Mutating a nanobody against a bacterial thioredoxin-like protein

The surface this nanobody covers on its target, a bacterial thioredoxin-like fold domain-containing protein, consists of a short helix and neighboring loops. It mixes greasy methionine, leucine and isoleucine side chains with polar residues and exposed backbone. All structures and outcomes here come from computation, and none has been tested at the bench.

Target sequence: MKIKVLGTGCAKCDQLERDVINCLAEMDVAADVEKVKDINKIMDYKVMLTPALVINDKVKVSGKAPKKTEIEKLIKEELS

Starting nanobody: QVQLQESGGGLVQAGGSLRLSCAASGRTDNILEMGWFRQAPGKEREFVAAVILRDGSAYNADSVKGRFTISRDNAKNTVSLQMNSLKPEDTAVYYCAAVRLNKYTGRLEYYWGQGTQVTVSS

Predicted complex (target, then binder):
Amino acid sequence: MKIKVLGTGCAKCDQLERDVINCLAEMDVAADVEKVKDINKIMDYKVMLTPALVINDKVKVSGKAPKKTEIEKLIKEELS
Amino acid sequence: QVQLQESGGGLVQAGGSLRLSCAASGRTDNILEMGWFRQAPGKEREFVAAVILRDGSAYNADSVKGRFTISRDNAKNTVSLQMNSLKPEDTAVYYCAAVRLNKYTGRLEYYWGQGTQVTVSS
Repeated sequence: MKIKVLGTGCAKCDQLERDVINCLAEMDVAADVEKVKDINKIMDYKVMLTPALVINDKVKVSGKAPKKTEIEKLIKEELS
Repeated sequence: QVQLQESGGGLVQAGGSLRLSCAASGRTDNILEMGWFRQAPGKEREFVAAVILRDGSAYNADSVKGRFTISRDNAKNTVSLQMNSLKPEDTAVYYCAAVRLNKYTGRLEYYWGQGTQVTVSS
């Protein structure tokens, strides 16, 4: 499972990364987590708003930092 | 410090067409993308279409694919949304949006227009 947090280092971007890492630990799920700050790489995902959450190359959320319960749901969706 | 001005909204019958325009003014250096969002009554605002200004590549929401085309005008800081085969469910307030890179902070800044009403009657 590959998880990418897109954003240029704003507070919401950092919060999203922390929440993803905490959710993975609580769920005992192994995943590669990368924070993508390079603007050219962010634009390649074709999202207009950041922060964005990408799981296995699928854009799950754009323009908000979802709550931990939503993050857990999104991770579970990609486990099956 | 970017101002966005929408125009071209209005009332149209289903199956008809409208063309929206958005002009950016103020600090328009380093605008990376411009696009359109819409919000129908009682719904969350949703993405419609965007164009990357440096190369003109565009992308659309699935719900409008094949019907709506975003393009940039020769002025570079003006974008248009051609809306064809309009349906009553396209009725919404349409908002222009811009993403600007602040080169001093390295952060992205987001700017929004006041919105223009599009109403599609059956």

Numbering runs sequentially along each chain, without an antibody scheme. Initially, binder E33, F37, A97 and V99 gather around target M48, while binder L32, E33 and I52 meet target M43. Each variant is built on and compared with the template, meaning the best design so far.

G35->Y/R107->K is strongly disfavored by the calculation. In the template, binder G35 in CDR1 only grazes target M48, and R107 in CDR3 skims the target loop of T8, G9 and C10. The variant has no reliable placement on the target. Putting a ring where glycine had no side chain is the more drastic change, but the two effects cannot be separated here.

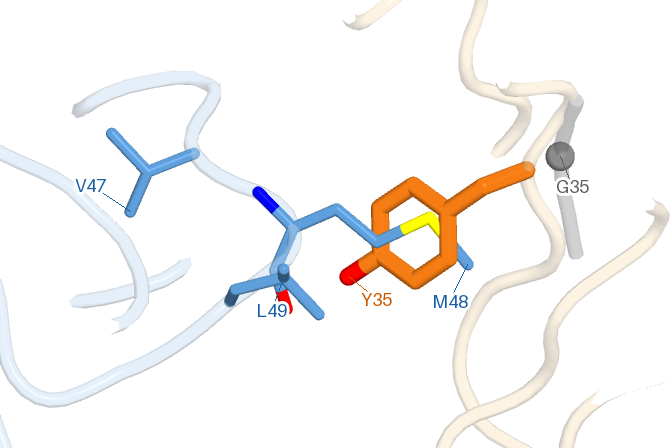
G35->Y laid onto the template's pose near target V47, M48 and L49, with the old residue gray, the new one orange and the target blue. These views use one predicted model apiece and draw its polar contacts as dashes; a bond that most other predictions lack is treated as absent in the text.

A50->V/Y59->Q, both in CDR2, is predicted to diminish binding sharply. Binder A50 sits at the fringe of target M48, while Y59 lies against target K46 and V47 and hydrogen bonds to the M48 backbone. The mutated nanobody cannot be positioned with confidence. Crowding from valine or loss of the tyrosine could each be responsible.

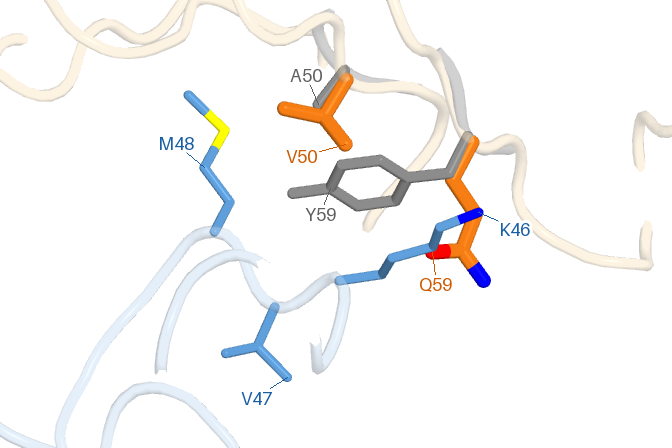
A50->V/Y59->Q laid onto the template's pose, with target K46, V47 and M48.

G106->I in CDR3 is predicted to be harmless but no improvement. The glycine just brushes target T8, and the isoleucine hydrogen bonds to it through its own backbone. That bond needs no particular side chain, and the added bulk finds nothing to rest on. The template keeps G106.

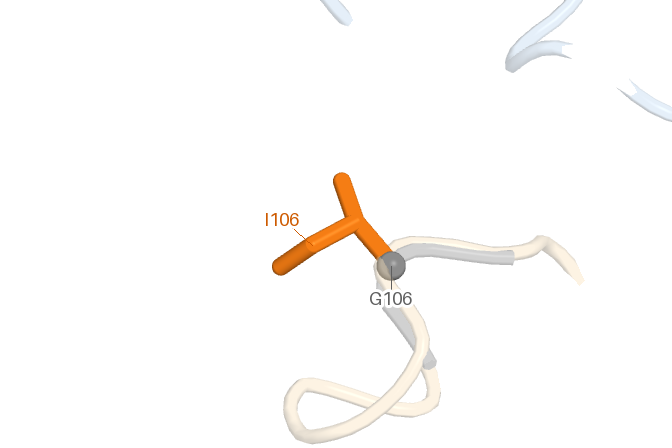
G106->I, with no target residue close enough to be drawn.

With I52->M in CDR2, the modelled interaction gets weaker. Binder I52 leans on target M43, whereas the methionine variant yields no trustworthy arrangement. Both side chains are hydrophobic, so the compact, branched shape of isoleucine may be what matters.

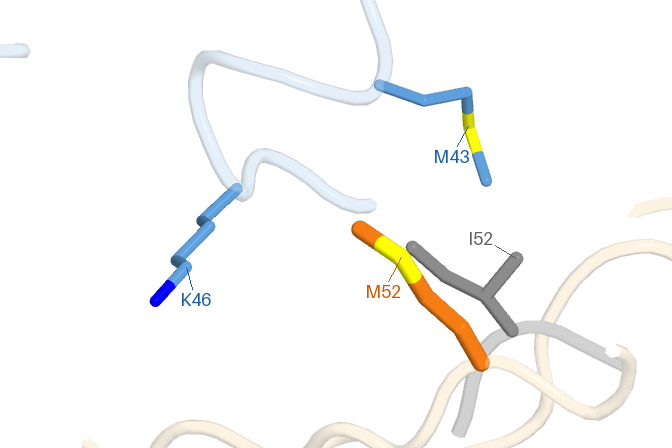
I52->M beside target M43 and K46.

Y110->E in CDR3 is favored by the calculation and becomes the template. The tyrosine touches target L49 and hydrogen bonds to both the side chain and backbone of T50. Glutamate keeps the L49 contact and gives up those bonds, while binder Y59 gains a hydrogen bond to the target V47 backbone. The nanobody may seat a little differently without the ring, though the contacts do not clearly explain the gain.

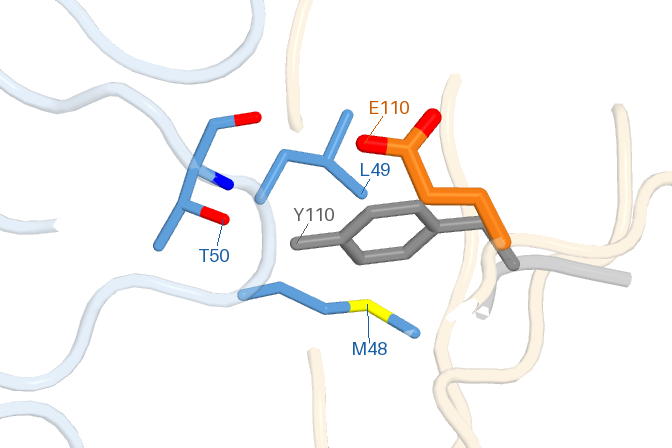
Y110->E beside target M48, L49 and T50.

G35->I/A50->V is far inferior by the score. In this template, binder A50 rests against target M48 and G35 lies just within its reach. Enlarging both leaves no dependable model of the complex. Two branched side chains plausibly take up the room M48 needs, but neither can be blamed individually.

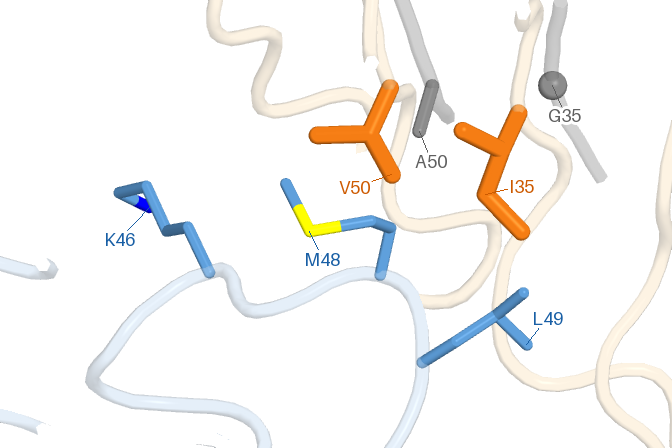
G35->I/A50->V near target K46, M48 and L49.

E33->Q in CDR1 is predicted to boost binding and is carried forward. Like the glutamate, the glutamine lies against target M43 and M48, but it adds a hydrogen bond to the target V47 backbone. An amide can donate to a backbone carbonyl, which a charged carboxylate cannot. Removing a charge from between two methionines probably helps as well, and the shape hardly changes.

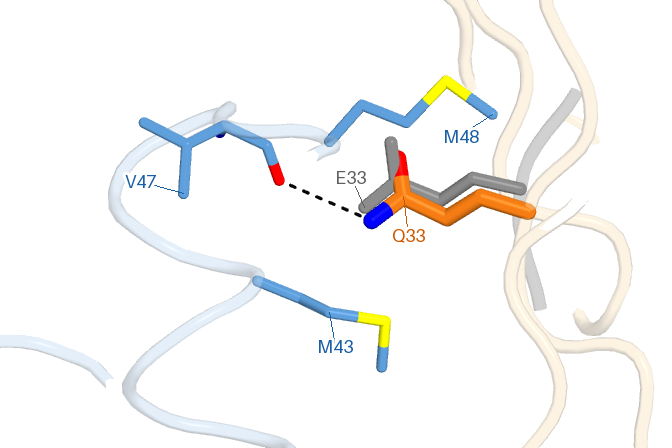
E33->Q with target M43, V47 and M48.

With L32->V/R107->L, the modelled interaction gets stronger, and both mutations join the template. Binder L32 in CDR1 has by now only slight contact with target I39 and M43, and valine settles against both. In CDR3, R107 skims target T8 and G9, whereas leucine lies on G9 and C10. Binder G106 also gains a backbone hydrogen bond to target T8, although binder Y59 loses its packing against target V47 and binder L101 its packing against target I39. Shorter nonpolar side chains seem to fit these spots more closely, but the credit belongs to the pair.

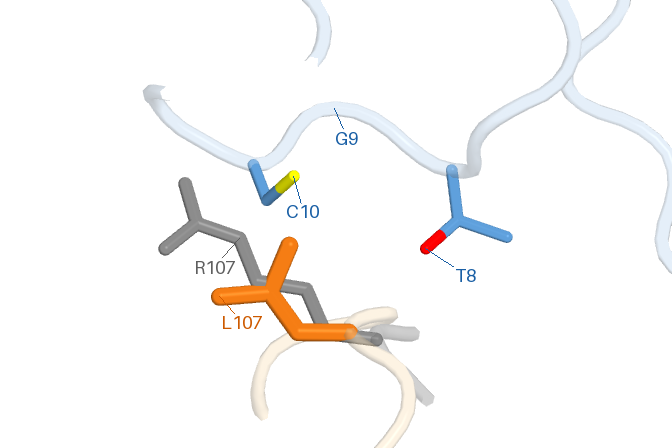
R107->L beside target T8, G9 and C10.

I52->Y is predicted to be very harmful. Isoleucine sits against target M43, while tyrosine manages only a glancing contact with target N40. Binder V32 loses its hold on M43 too. As with methionine, a longer side chain apparently fits this spot poorly, and here it disturbs a neighbor.

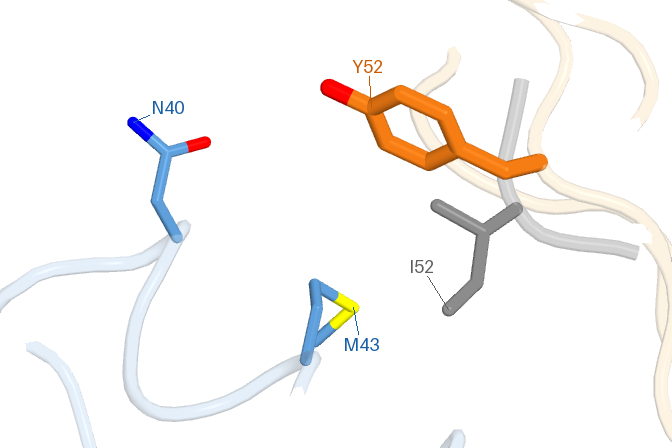
I52->Y near target N40 and M43.

G35->T is heavily disfavored by the calculation. The glycine's faint contact with target M48 gives way to a complex that cannot be modelled reliably. With no accompanying mutation, this shows that position 35 alone can cause such a loss. Glycine's value may lie in the space it leaves, or in its backbone freedom.

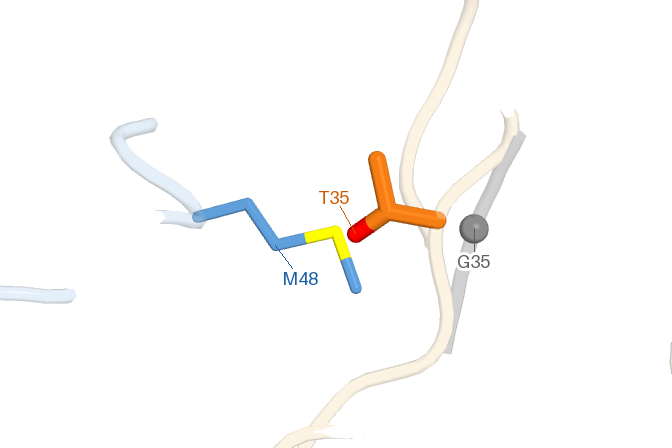
G35->T laid onto the template's pose next to target M48.

Q33->F is predicted to diminish binding greatly. The ring contacts target M43, V47 and M48, and there is new packing from binder A50 onto M48 and from binder R54 onto M43. However, phenylalanine cannot make glutamine's hydrogen bond to the V47 backbone, and binder Y59 loses its bond to the M48 backbone. Extra greasy contact apparently does not pay for leaving those backbone groups without their partners.

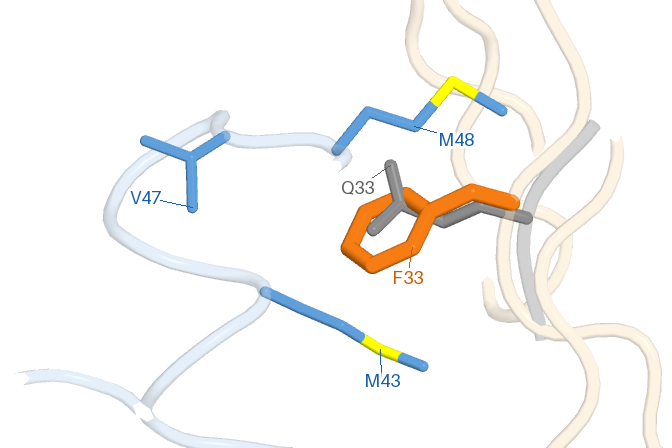
Q33->F with target M43, V47 and M48.

G35->V comes out far inferior by the score. Where glycine lightly touches target M48, valine leaves the nanobody without a credible placement. Valine is about the size of threonine but has no hydroxyl, so their shared result points to size or branching more than polarity.

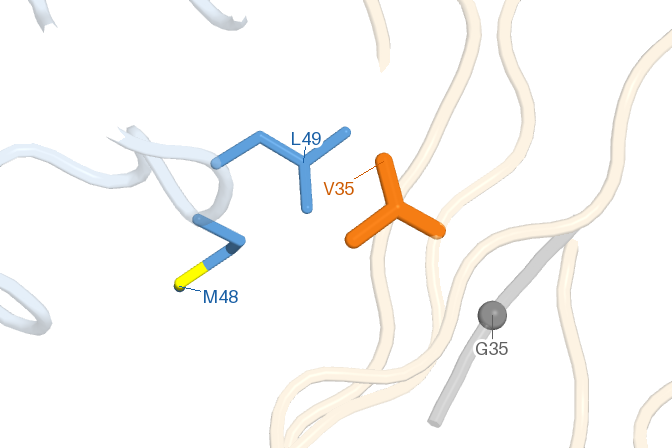
G35->V near target M48 and L49.

Y59->K makes the modelled interaction much weaker. The tyrosine lies along target K46 and hydrogen bonds to the M48 backbone, and with lysine the binding mode becomes uncertain. Lysine can donate hydrogen bonds, but it lacks the flat, rigid ring and would bring a positive charge close to K46.

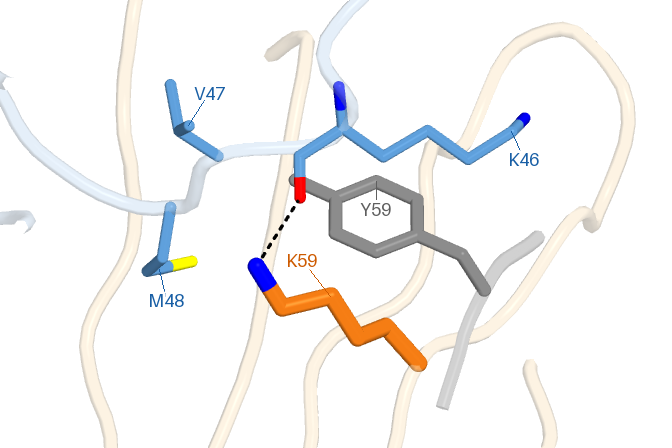
Y59->K with target K46, V47 and M48.

G35->N/L107->F is strongly disfavored by the calculation. The template has binder G35 at the edge of target M48 and L107 against target G9 and C10, and the variant has no well-defined position. The result matches the other replacements of G35, so it says little about phenylalanine at 107.

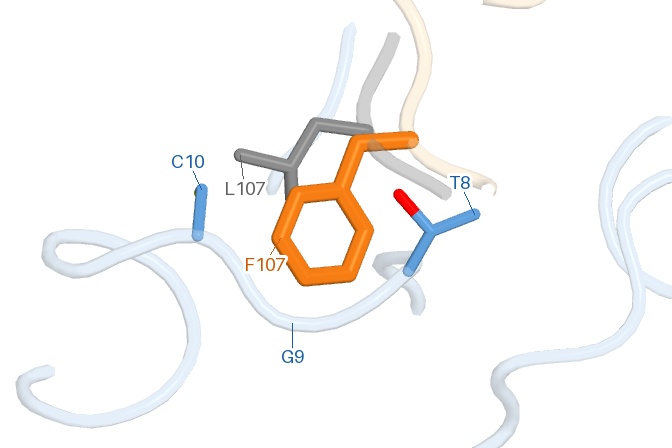
L107->F laid onto the template's pose beside target T8, G9 and C10.

V99->L in CDR3 is predicted to be harmful. Both side chains contact target M48, and binder Y59 even regains its packing against target V47. The contacts do not account for the drop, though the longer leucine may fit less comfortably around M48.

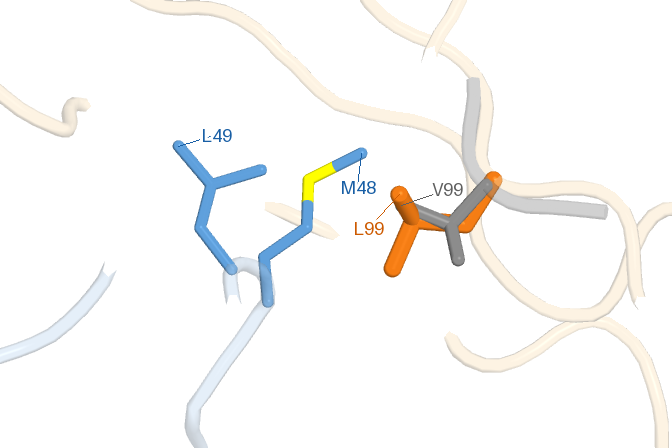
V99->L next to target M48 and L49.

Y59->D is predicted to diminish binding severely. The template's tyrosine has its K46 contact and M48 backbone bond, but the aspartate variant cannot be placed convincingly. A negative charge might seem suited to target K46, yet both charges fare badly here. The likelier requirement is tyrosine's ring and reach.

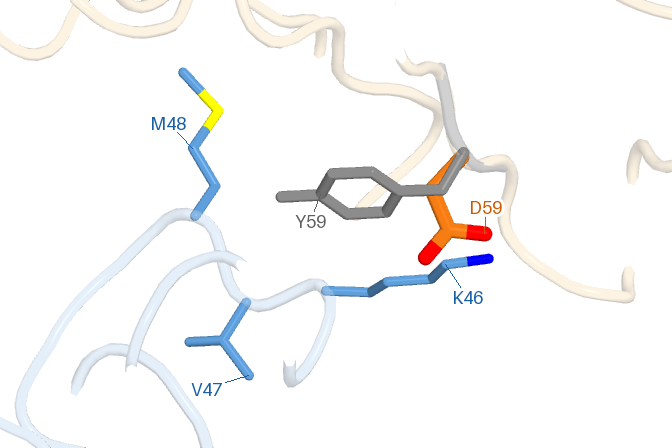
Y59->D laid onto the template's pose, with target K46, V47 and M48.

L108->S in CDR3 leaves the score essentially unchanged. Leucine rests on target T8 and I39, whereas serine hydrogen bonds to T8 through both its backbone and its side chain. Binder E110 gains a bond to the target T50 backbone, and binder G106 loses its bond to T8. The polar gains seem to roughly offset the losses, and L108 stays.

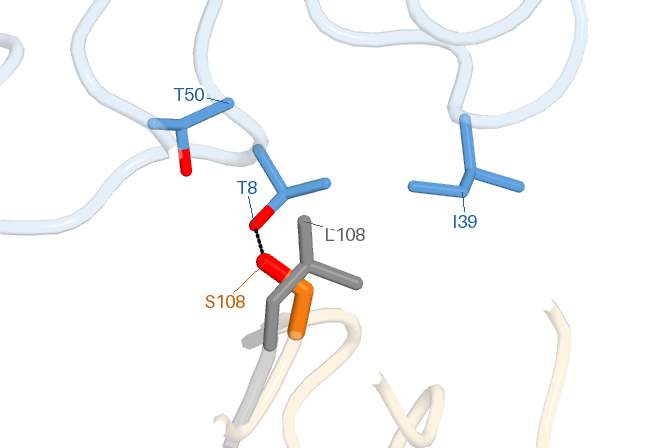
L108->S with target T8, I39 and T50.

The best design overall carries L32->V/E33->Q/R107->L/Y110->E. It is far superior to the start by the score, although its predicted interface is only moderately confident.

Final nanobody: QVQLQESGGGLVQAGGSLRLSCAASGRTDNIVQMGWFRQAPGKEREFVAAVILRDGSAYNADSVKGRFTISRDNAKNTVSLQMNSLKPEDTAVYYCAAVRLNKYTGLLEEYWGQGTQVTVSS

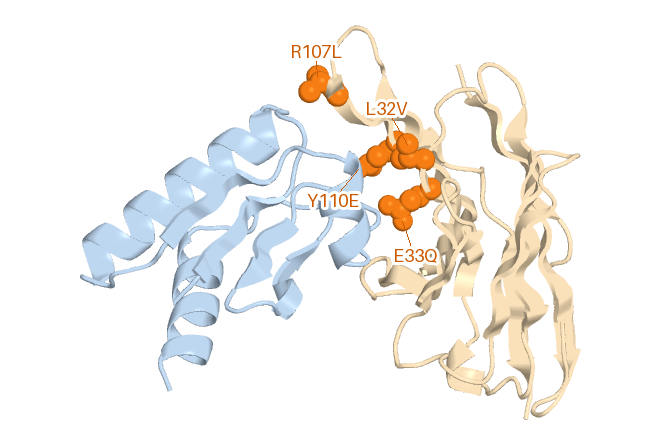
The whole final complex, with the target pale blue, the binder pale orange and the side chains that differ from the start as orange spheres.

The predictions favor a binder that fits closely around target M43, M48 and L49 while pairing with the backbone beside them. Binder V32 and I52 supply compact hydrophobic contact at M43, and R54 hydrogen bonds to nearby target N40. Q33, F37 and V99 surround M48, while F37, E110 and W112 cover L49. The target backbone at V47 and M48 is best served by a neutral amide at binder 33 and tyrosine at 59.

At the target's T8 to C10 loop, leucine at 107 is favored in combination with valine at 32, and there is some latitude, with isoleucine tolerated at 106 and serine at 108. At 110, glutamate is preferred to tyrosine. The predictions argue against replacing glycine at 35, lengthening the side chains at 52 or 99, putting phenylalanine at 33, or exchanging Y59 for a charged residue.